# Design review: a 64-residue minibinder against an acyl-CoA thioesterase

The target is an acyl-CoA thioesterase from Streptomyces sp. NBC_00322; the sequence shown may be one domain of it.

Target sequence: MNHLPSTDVGVLVPVDVHFDDLDPMGMLHNSRYQVWVERAWVEFGRGQGLGGASGFEGDAFQVVKAFAITYDVPVMGLGQCAVHLWMERLGSASATAGYRVCSDEGRTTHAHGTRTVVRLDSTTLRPTPWSDRAREVSRTIERPKSSDQPQVGTGPAS

Starting binder sequence: SISEEELIEIAKAFLRKLGAEEIDQKSSRRLVAEVILGDEDYRVTVYVEKSGDERFLIIIIQQL

Folding the sequences together gives this model.
Amino acid sequence: MNHLPSTDVGVLVPVDVHFDDLDPMGMLHNSRYQVWVERAWVEFGRGQGLGGASGFEGDAFQVVKAFAITYDVPVMGLGQCAVHLWMERLGSASATAGYRVCSDEGRTTHAHGTRTVVRLDSTTLRPTPWSDRAREVSRTIERPKSSDQPQVGTGPAS
Amino acid sequence: SISEEELIEIAKAFLRKLGAEEIDQKSSRRLVAEVILGDEDYRVTVYVEKSGDERFLIIIIQQL
Repeated sequence: MNHLPSTDVGVLVPVDVHFDDLDPMGMLHNSRYQVWVERAWVEFGRGQGLGGASGFEGDAFQVVKAFAITYDVPVMGLGQCAVHLWMERLGSASATAGYRVCSDEGRTTHAHGTRTVVRLDSTTLRPTPWSDRAREVSRTIERPKSSDQPQVGTGPAS
Repeated sequence: SISEEELIEIAKAFLRKLGAEEIDQKSSRRLVAEVILGDEDYRVTVYVEKSGDERFLIIIIQQL
């Protein structure tokens, strides 16, 4: 809890809990948490004018290099939740985001973790730099670093 | 307006274009395949997801 930012950081993306998301006990299947996080990024990105609808284009064409999840309070029953998204770090072709699957107003944390992706060129299938627009959007959801040191060995900005 | 089945067929065509030789359909809404991209092995998982009345694909590409 103390390691997670408040809802003032990042964005909340709503998600409806549908019957087929739940297991026979009425709890969200563990496999659905990552899908909800991935869907939230797609929906947020489309709302910001990033990538096409298909996910095969531009900044949306990316590979998940790592996905870490801690299960907190189970999602139980139907209704609405949200995915809280923020950016931890944006590299040249990579990004590490933090997330929470949470109640619709962000009060209860159901799961949290990180997601690291690498953007690929859809033709060559090799890592390629994020667009300027993606960098602009990333800054709007970036976690404040007032207590952190700048990264050592930052790229050759010059 | 696009059906679940139409999206699955689009996803299969995409996976074949990436070089998938075997596509494992895990459910009516989930495909898994392994492909080689730039000499690296990847697992590609495709979900058909719904938000409101709209359906779309979520594509997760993970390096093995």

All structures and binding outcomes described here were computed, not measured, and should not be read as laboratory results.

## Trial 1: Y42->L + I61->T

The starting design was the first reference. Its modelled placement on the target was too uncertain to say what Y42, in the binder's third strand, or I61, in its fourth, touched. The substitutions replaced an aromatic residue with an aliphatic one and a greasy residue with a small polar one. The double mutant was predicted to bind worse, so the reference stayed. Its placement was equally uncertain, so no contact explains the result.

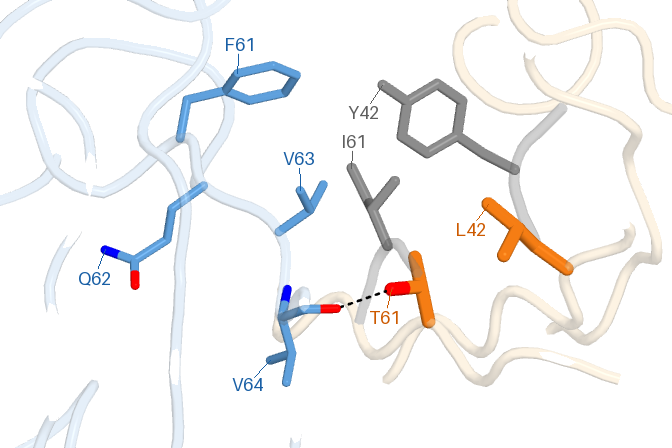
Close-up of Y42->L and I61->T near target F61, Q62, V63 and V64, with the old side chains gray, the new ones orange and the target's residues blue. Throughout, dashed lines are the polar contacts of just the one model drawn; the text follows the consensus of the predictions, so the two can differ.

## Trial 2: F56->Y + L57->P

These neighbors sit in the binder's fourth strand, and their contacts in the starting design could not be assigned. F56->Y added a hydroxyl to the ring; L57->P introduced a proline. The pair was predicted to be neutral, and the reference was kept. The mutant did have a readable interface: Y56 lay against target V42, E43 and R46 and hydrogen-bonded to E43, while P57 met S54, G55 and F56. A defined set of contacts did not, by itself, bring a better prediction.

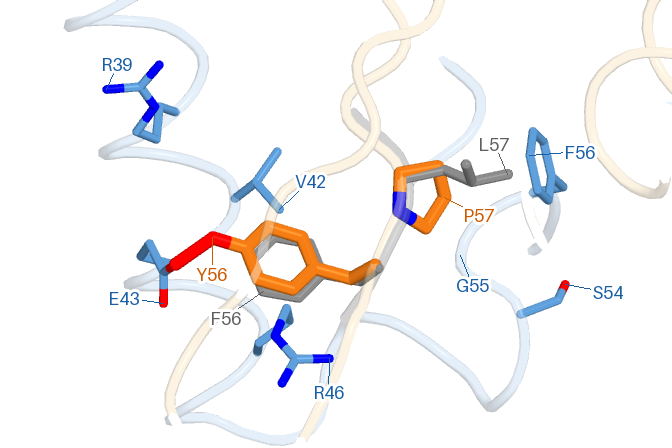
Close-up of F56->Y and L57->P near target V42, E43, R46, S54, G55 and F56, with the old binder laid onto the new pose.

## Trial 3: L37->M + F56->W

From the same starting reference, L37 in the second strand became methionine and F56 became tryptophan. Neither original residue had a dependable contact to compare. The calculation scarcely separated this mutant from the reference, which therefore remained. W56 covered target V42, E43 and R46, the same patch that Y56 had reached, and M37 touched L125. The patch evidently accommodates a large aromatic ring, but the prediction showed no net gain from this pair.

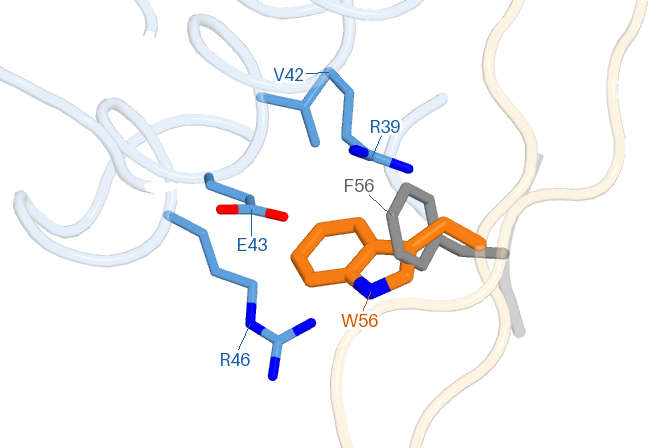
Close-up of F56->W near target R39, V42, E43 and R46.

## Trial 4: F56->Y + I58->L

F56->Y was tried again, now with I58->L two residues along the same strand. The old contacts at both positions were still unassigned. This mutant was strongly favored by the calculation and became the new reference, carrying Y56 and L58 forward. Y56 rested on target V42, E43, R46 and A53 and hydrogen-bonded to E43; L58 rested on E38, R39 and V42. A likely reason is that the tyrosine supplies both a ring and a polar group, while leucine covers the nonpolar parts of the helix beside it. The shares of the two substitutions were not separated.

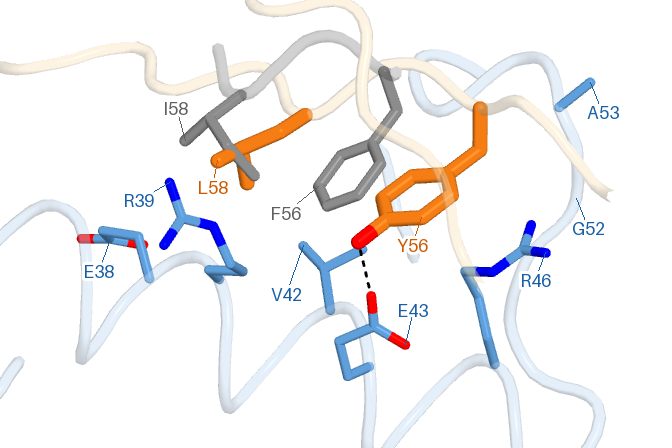
Close-up of F56->Y and I58->L near target E38, R39, V42, E43, R46 and A53.

## Trial 5: I2->N + E49->R

I2, in a loop near the binder's start, had no lasting contact with the target. E49, in the third strand, lay against target R39 and formed a salt bridge with it. The substitutions made position 2 polar and reversed the charge at position 49. The mutant was predicted to bind worse, and the reference was retained. N2 still touched nothing lasting, while R49 remained beside R39, now with matching positive charges. Repulsion there probably contributed.

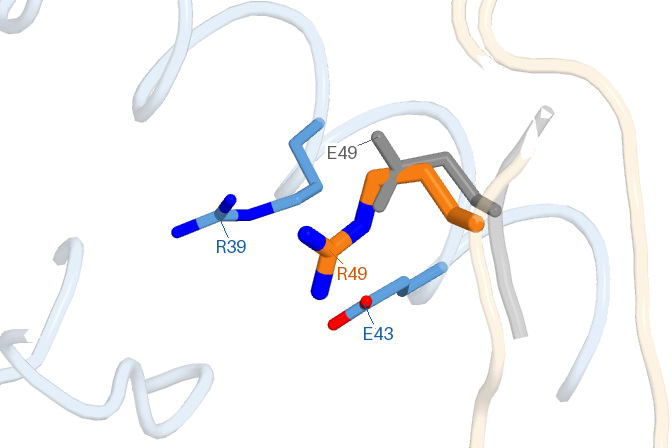
Close-up of E49->R near target R39 and E43.

## Trial 6: L37->E + E49->I

L37 had only slight contact with target V63, L120 and L125, and E49 again held its salt bridge to R39. Here the nonpolar residue became acidic and the acidic one nonpolar. The calculation disfavored the mutant strongly, leaving the reference in place. Its placement on the target was no longer dependable, so new contacts cannot be described. The swap plausibly put a charge near a greasy patch and removed the partner of R39, though the two effects cannot be divided.

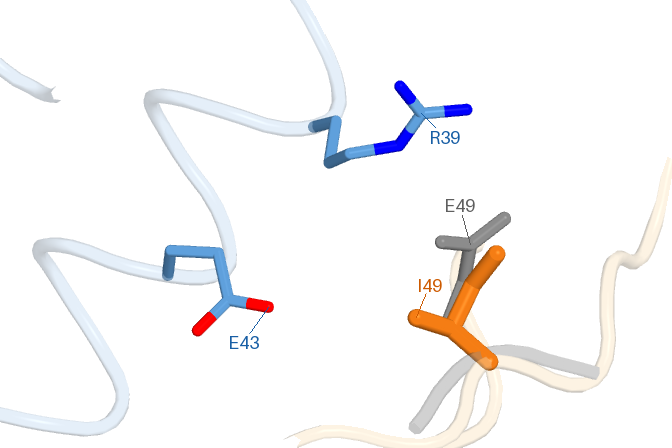
Close-up of E49->I near target R39 and E43, with the mutant laid onto the earlier design's pose.

## Trial 7: Y47->M + Q62->L

Y47, in the third strand, covered target V35. Q62, in the fourth, hydrogen-bonded to target Q34 and touched V64. The substitutions exchanged an aromatic ring for a flexible thioether chain and an amide for a hydrocarbon. The mutant was predicted to be much more deleterious than neutral, and it was not carried forward. The model also lost a dependable placement. Leucine cannot replace the side-chain hydrogen bond to Q34, which may be part of the cost.

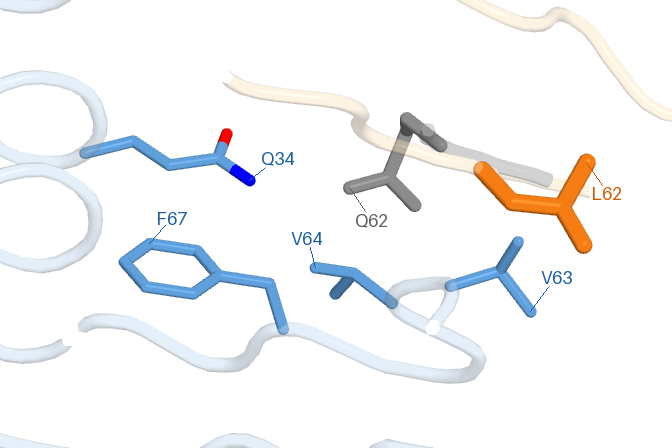
Close-up of Q62->L near target Q34, V63, V64 and F67.

## Trial 8: E49->Q + Q63->H

E49 still paired with target R39. Q63, near the binder's end, shared a backbone-to-backbone hydrogen bond with target V64, and also hydrogen-bonded to K65 and lay against it. E49->Q removed a charge; Q63->H brought in an imidazole ring. The pair was predicted to bind far worse, so the reference did not change. The binder moved in the model: the side chain of Q49 hydrogen-bonded to the backbone of target G10, H63 held no lasting contact, and Y56 left V42, R46 and A53. Loss of the charge that matched R39 is one likely factor.

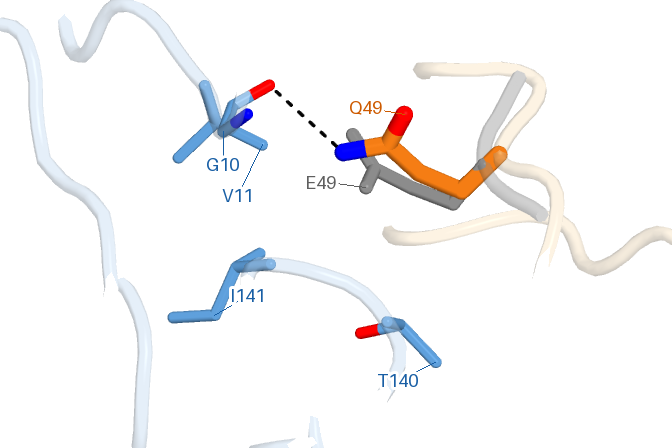
Close-up of E49->Q near target G10, V11, T140 and I141, with the old binder laid onto the new pose.

## Trial 9: L18->R + I60->F

L18, in the binder's first helix, grazed target F61 and L125. I60, in the fourth strand, lay against E38. One substitution introduced a long positive side chain, the other a larger, aromatic one. The calculation strongly disfavored the mutant, and the reference held. F60 kept E38 and added V35, L37 now met L125, and the side chain of R18 hydrogen-bonded to the backbone of S122. Since F60 gained contact, the charge placed near F61 and L125 is the likelier problem, but the pair was not split.

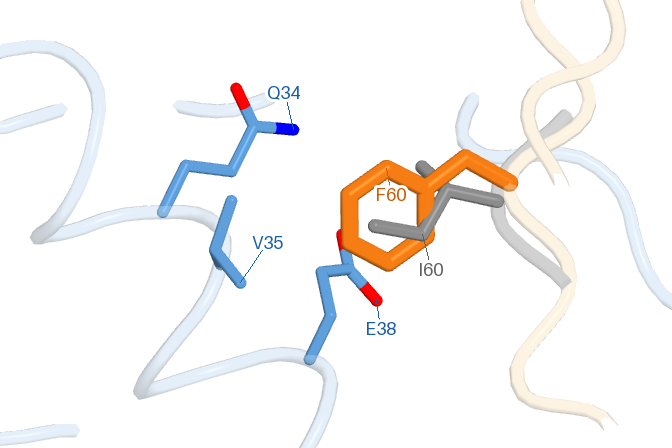
Close-up of I60->F near target Q34, V35 and E38.

## Trial 10: Y56->Q + L58->V

Both positions changed in Trial 4 were altered again. Y56 lay on target V42, E43, R46 and A53 and hydrogen-bonded to E43; L58 covered E38, R39 and V42. The new residues were a nonaromatic amide and a shorter aliphatic chain. This mutant was predicted to bind far worse and was dropped. No dependable placement remained. The likely reason is lost surface: glutamine has no ring, and valine is smaller than leucine.

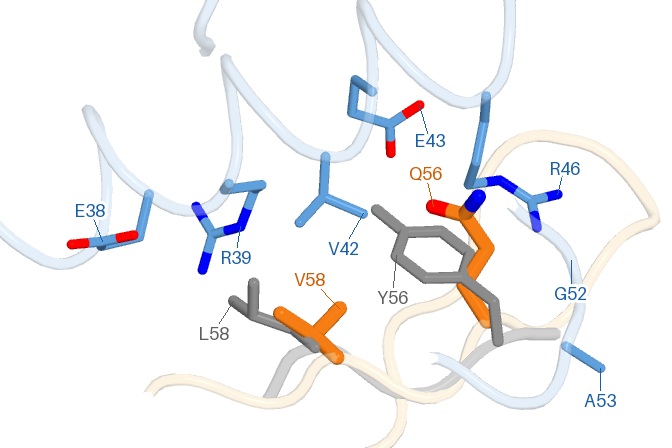
Close-up of Y56->Q and L58->V near target E38, R39, V42, E43, R46 and A53, with the mutant laid onto the earlier design's pose.

## Trial 11: L57->P + Q63->L

L57 shared a backbone-to-backbone hydrogen bond with target A53 and touched F56. Q63 had its backbone bond to V64 and its hydrogen bond to K65. The substitutions brought back the proline of Trial 2 and made position 63 nonpolar. The mutant was favored by the calculation and became the reference, with P57 and L63 carried forward. P57 met S54 and F56 without the bond to A53; L63 kept the backbone bond to V64 and its contact with K65, but not the other hydrogen bond. L18 now lay on F61, while Y56 left A53. The contacts do not clearly explain the gain.

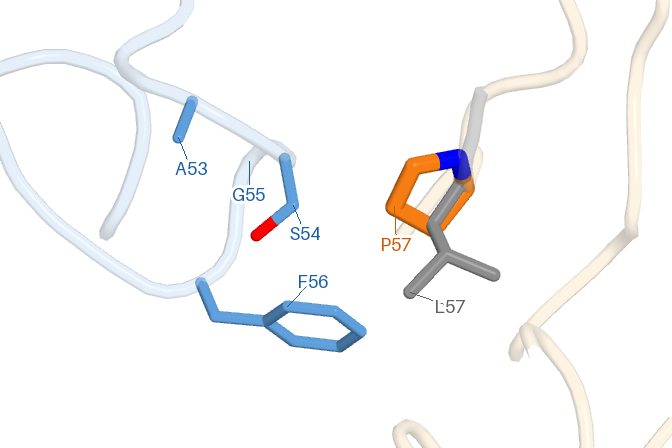
Close-up of L57->P near target A53, S54, G55 and F56.

## Trial 12: S51->R + Q62->N

S51, at the end of the third strand, had no lasting contact. Q62 hydrogen-bonded to target Q34 and touched V64. S51->R added a long positive side chain, and Q62->N shortened an amide. The pair was predicted to be beneficial, making R51 and N62 part of the new reference. R51 reached E43 and formed a salt bridge, despite lying close to the like-charged R46. N62 kept its bond to Q34 but not its contact with V64; I60 added V35, and Y56 left R46. The new salt bridge is the most likely source of the gain.

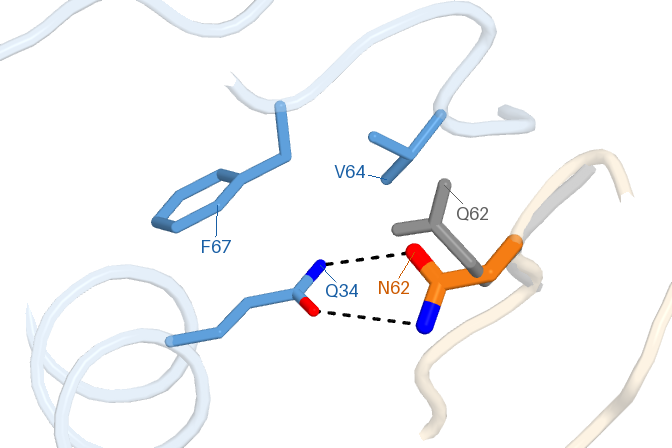
Close-up of Q62->N near target Q34, V64 and F67.

## Trial 13: I10->M + E49->D

I10, in the first helix, lay against target F56, and E49 kept its salt bridge to R39. The substitutions offered a more flexible nonpolar chain and a shorter acid. The mutant was predicted to bind worse, so the reference stood. Yet M10 still met F56, and D49 still paired with R39. L7 and A11 also reached F56 and Y56 returned to R46, while I59 left G55. These contacts do not account for the poorer prediction.

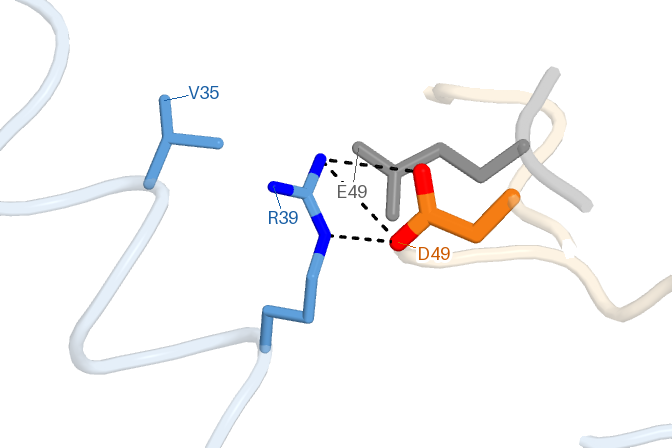
Close-up of E49->D near target V35 and R39.

## Trial 14: E34->D + E49->D

E34, in the second strand, had no lasting contact; E49 was bonded to target R39 as before. Both acids were shortened by one carbon. Again the calculation disfavored the mutant, and the reference was unchanged. D34 remained without a partner and D49 kept its salt bridge, but R51 lost its own to E43. That loss may explain the result, though how the substitutions caused it is unclear.

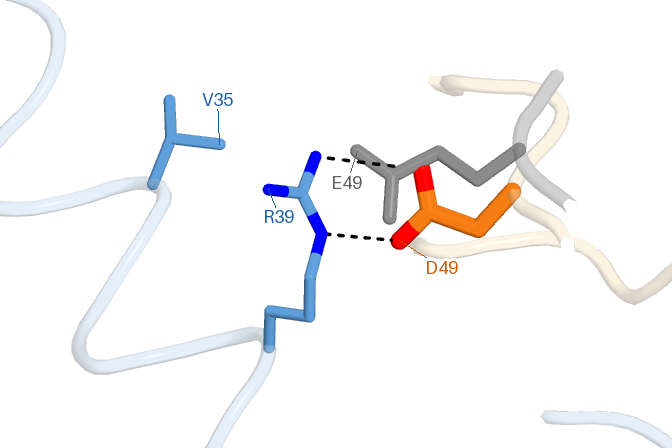
Close-up of E49->D near target V35 and R39.

## Trial 15: R51->A + N62->D

R51 held target E43 through a salt bridge and lay beside R46; N62 hydrogen-bonded to Q34. The mutant replaced the arginine with a small nonpolar residue and the amide with an acid. It was predicted to be strongly deleterious and was set aside. A51 only grazed R46, whereas D62 kept the bond to Q34. Y56 regained R46, but E40 lost its salt bridge to K65 and Y42 its hydrogen bond to K65. Alanine's inability to pair with E43 is a likely part of the cost.

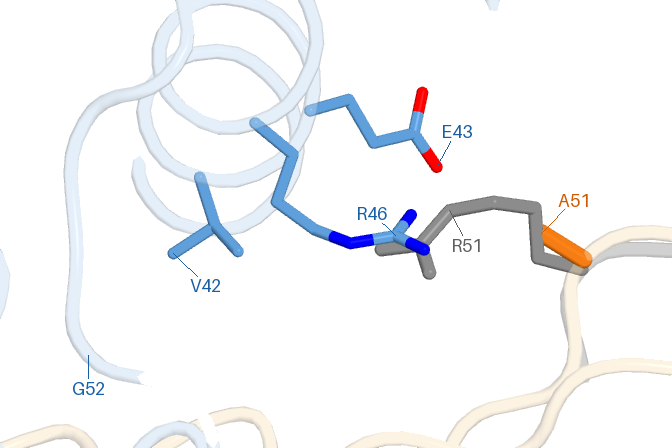
Close-up of R51->A near target V42, E43, R46 and G52.

## Trial 16: G38->N + I59->P

G38, in a loop, had no lasting contact, while I59, in the fourth strand, covered target G55 and F56. The substitutions added a polar side chain and a second proline close to P57. The mutant was predicted to bind far worse, and the reference survived. P59 met the same two residues, and the side chain of N38 gained a hydrogen bond to the backbone of L125. The contacts therefore do not explain the drop. Proline lacks a backbone N-H, which may matter inside a strand, although P57 was tolerated.

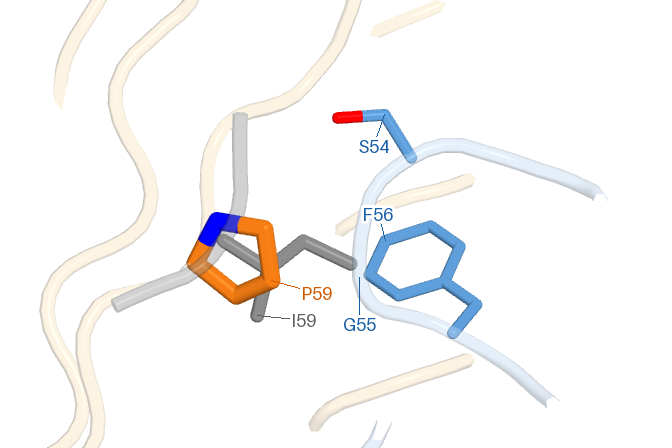
Close-up of I59->P near target S54, G55 and F56.

## Trial 17: Y42->I + R51->Y

Y42 lay against target V63 and hydrogen-bonded to K65; R51 paired with E43. An aliphatic residue replaced the first, and an uncharged aromatic one the second. The calculation strongly disfavored the mutant, so neither substitution was kept. Its placement became undependable. Isoleucine cannot make the side-chain hydrogen bond to K65, and tyrosine lacks the positive charge that suits E43; either loss could have contributed.

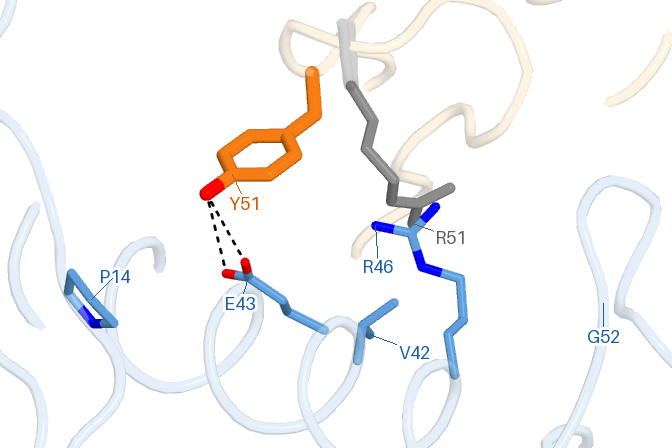
Close-up of R51->Y near target P14, V42, E43, R46 and G52.

## Trial 18: F14->E + L58->I

F14, in the first helix, lay against target F56 and F61, and L58 covered E38, R39 and V42. The substitutions put an acid in the helix and a branched isomer in the strand. The mutant was predicted to bind far worse, and the reference was kept. E14 touched only F56, and I58 lost E38. L15 and L18 reached F56 and L37 reached L120, but I10 and P57 left F56, and R51 moved away from R46. A charge facing two aromatic rings is a likely cause, perhaps with a poorer fit at position 58.

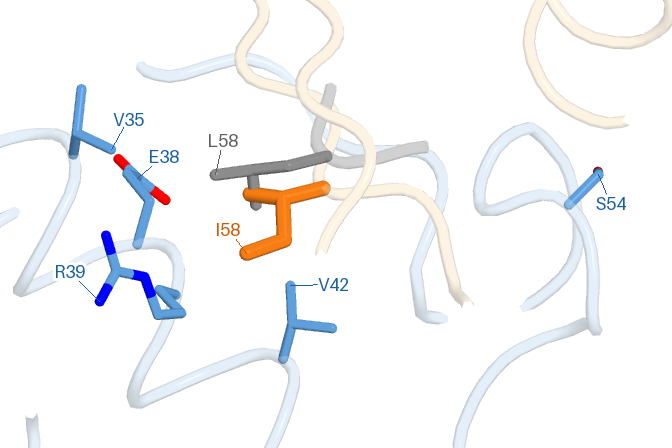
Close-up of L58->I near target V35, E38, R39, V42 and S54.

## The final design

The overall best was the mutant from Trial 12, predicted to bind far better than the starting design. It carries S51->R + F56->Y + L57->P + I58->L + Q62->N + Q63->L.

Final binder sequence: SISEEELIEIAKAFLRKLGAEEIDQKSSRRLVAEVILGDEDYRVTVYVEKRGDERYPLIIINLL

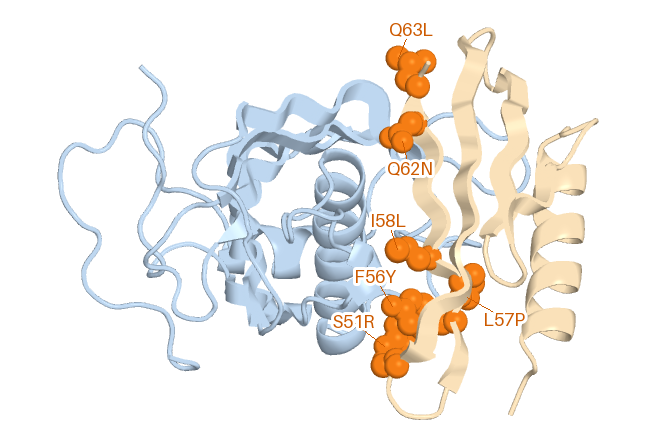
The whole final complex, with the target pale blue, the binder pale orange and the side chains that differ from the start shown as orange spheres.

## What this target wants from a binder

The predictions favor a nonpolar helix face against target F56, F61 and L125, supplied by I10, F14 and L18. Charged residues at 14 and 18 appeared only in much poorer mutants, though always with a second substitution.

Along the target helix, they favor matched charges: an acid at 49 for R39 and a base at 51 for E43. At 49, arginine, isoleucine, glutamine and even aspartate all came with worse predictions, so glutamate is the safest choice, although none was tested alone. Alanine and tyrosine at 51 also accompanied large losses. Between these charges, leucine at 58 suits E38, R39 and V42 better than the valine or isoleucine mutants suggested, again with paired changes. An aromatic residue at 56 looks sensible, and tyrosine belongs to the best design.

At the strand edge, an amide at 62 can bond to Q34, and asparagine is the version carried forward. Y42 and E40 serve K65, Y47 covers V35, and I60 meets V35 and E38. L63 keeps a backbone bond to V64 while lying against K65.

Proline deserves position-by-position caution: it was accepted at 57 but accompanied a large predicted loss at 59. Contacts alone are also an incomplete guide, since several mutants kept theirs and still ranked lower. Testing the paired substitutions singly would show which of these preferences hold.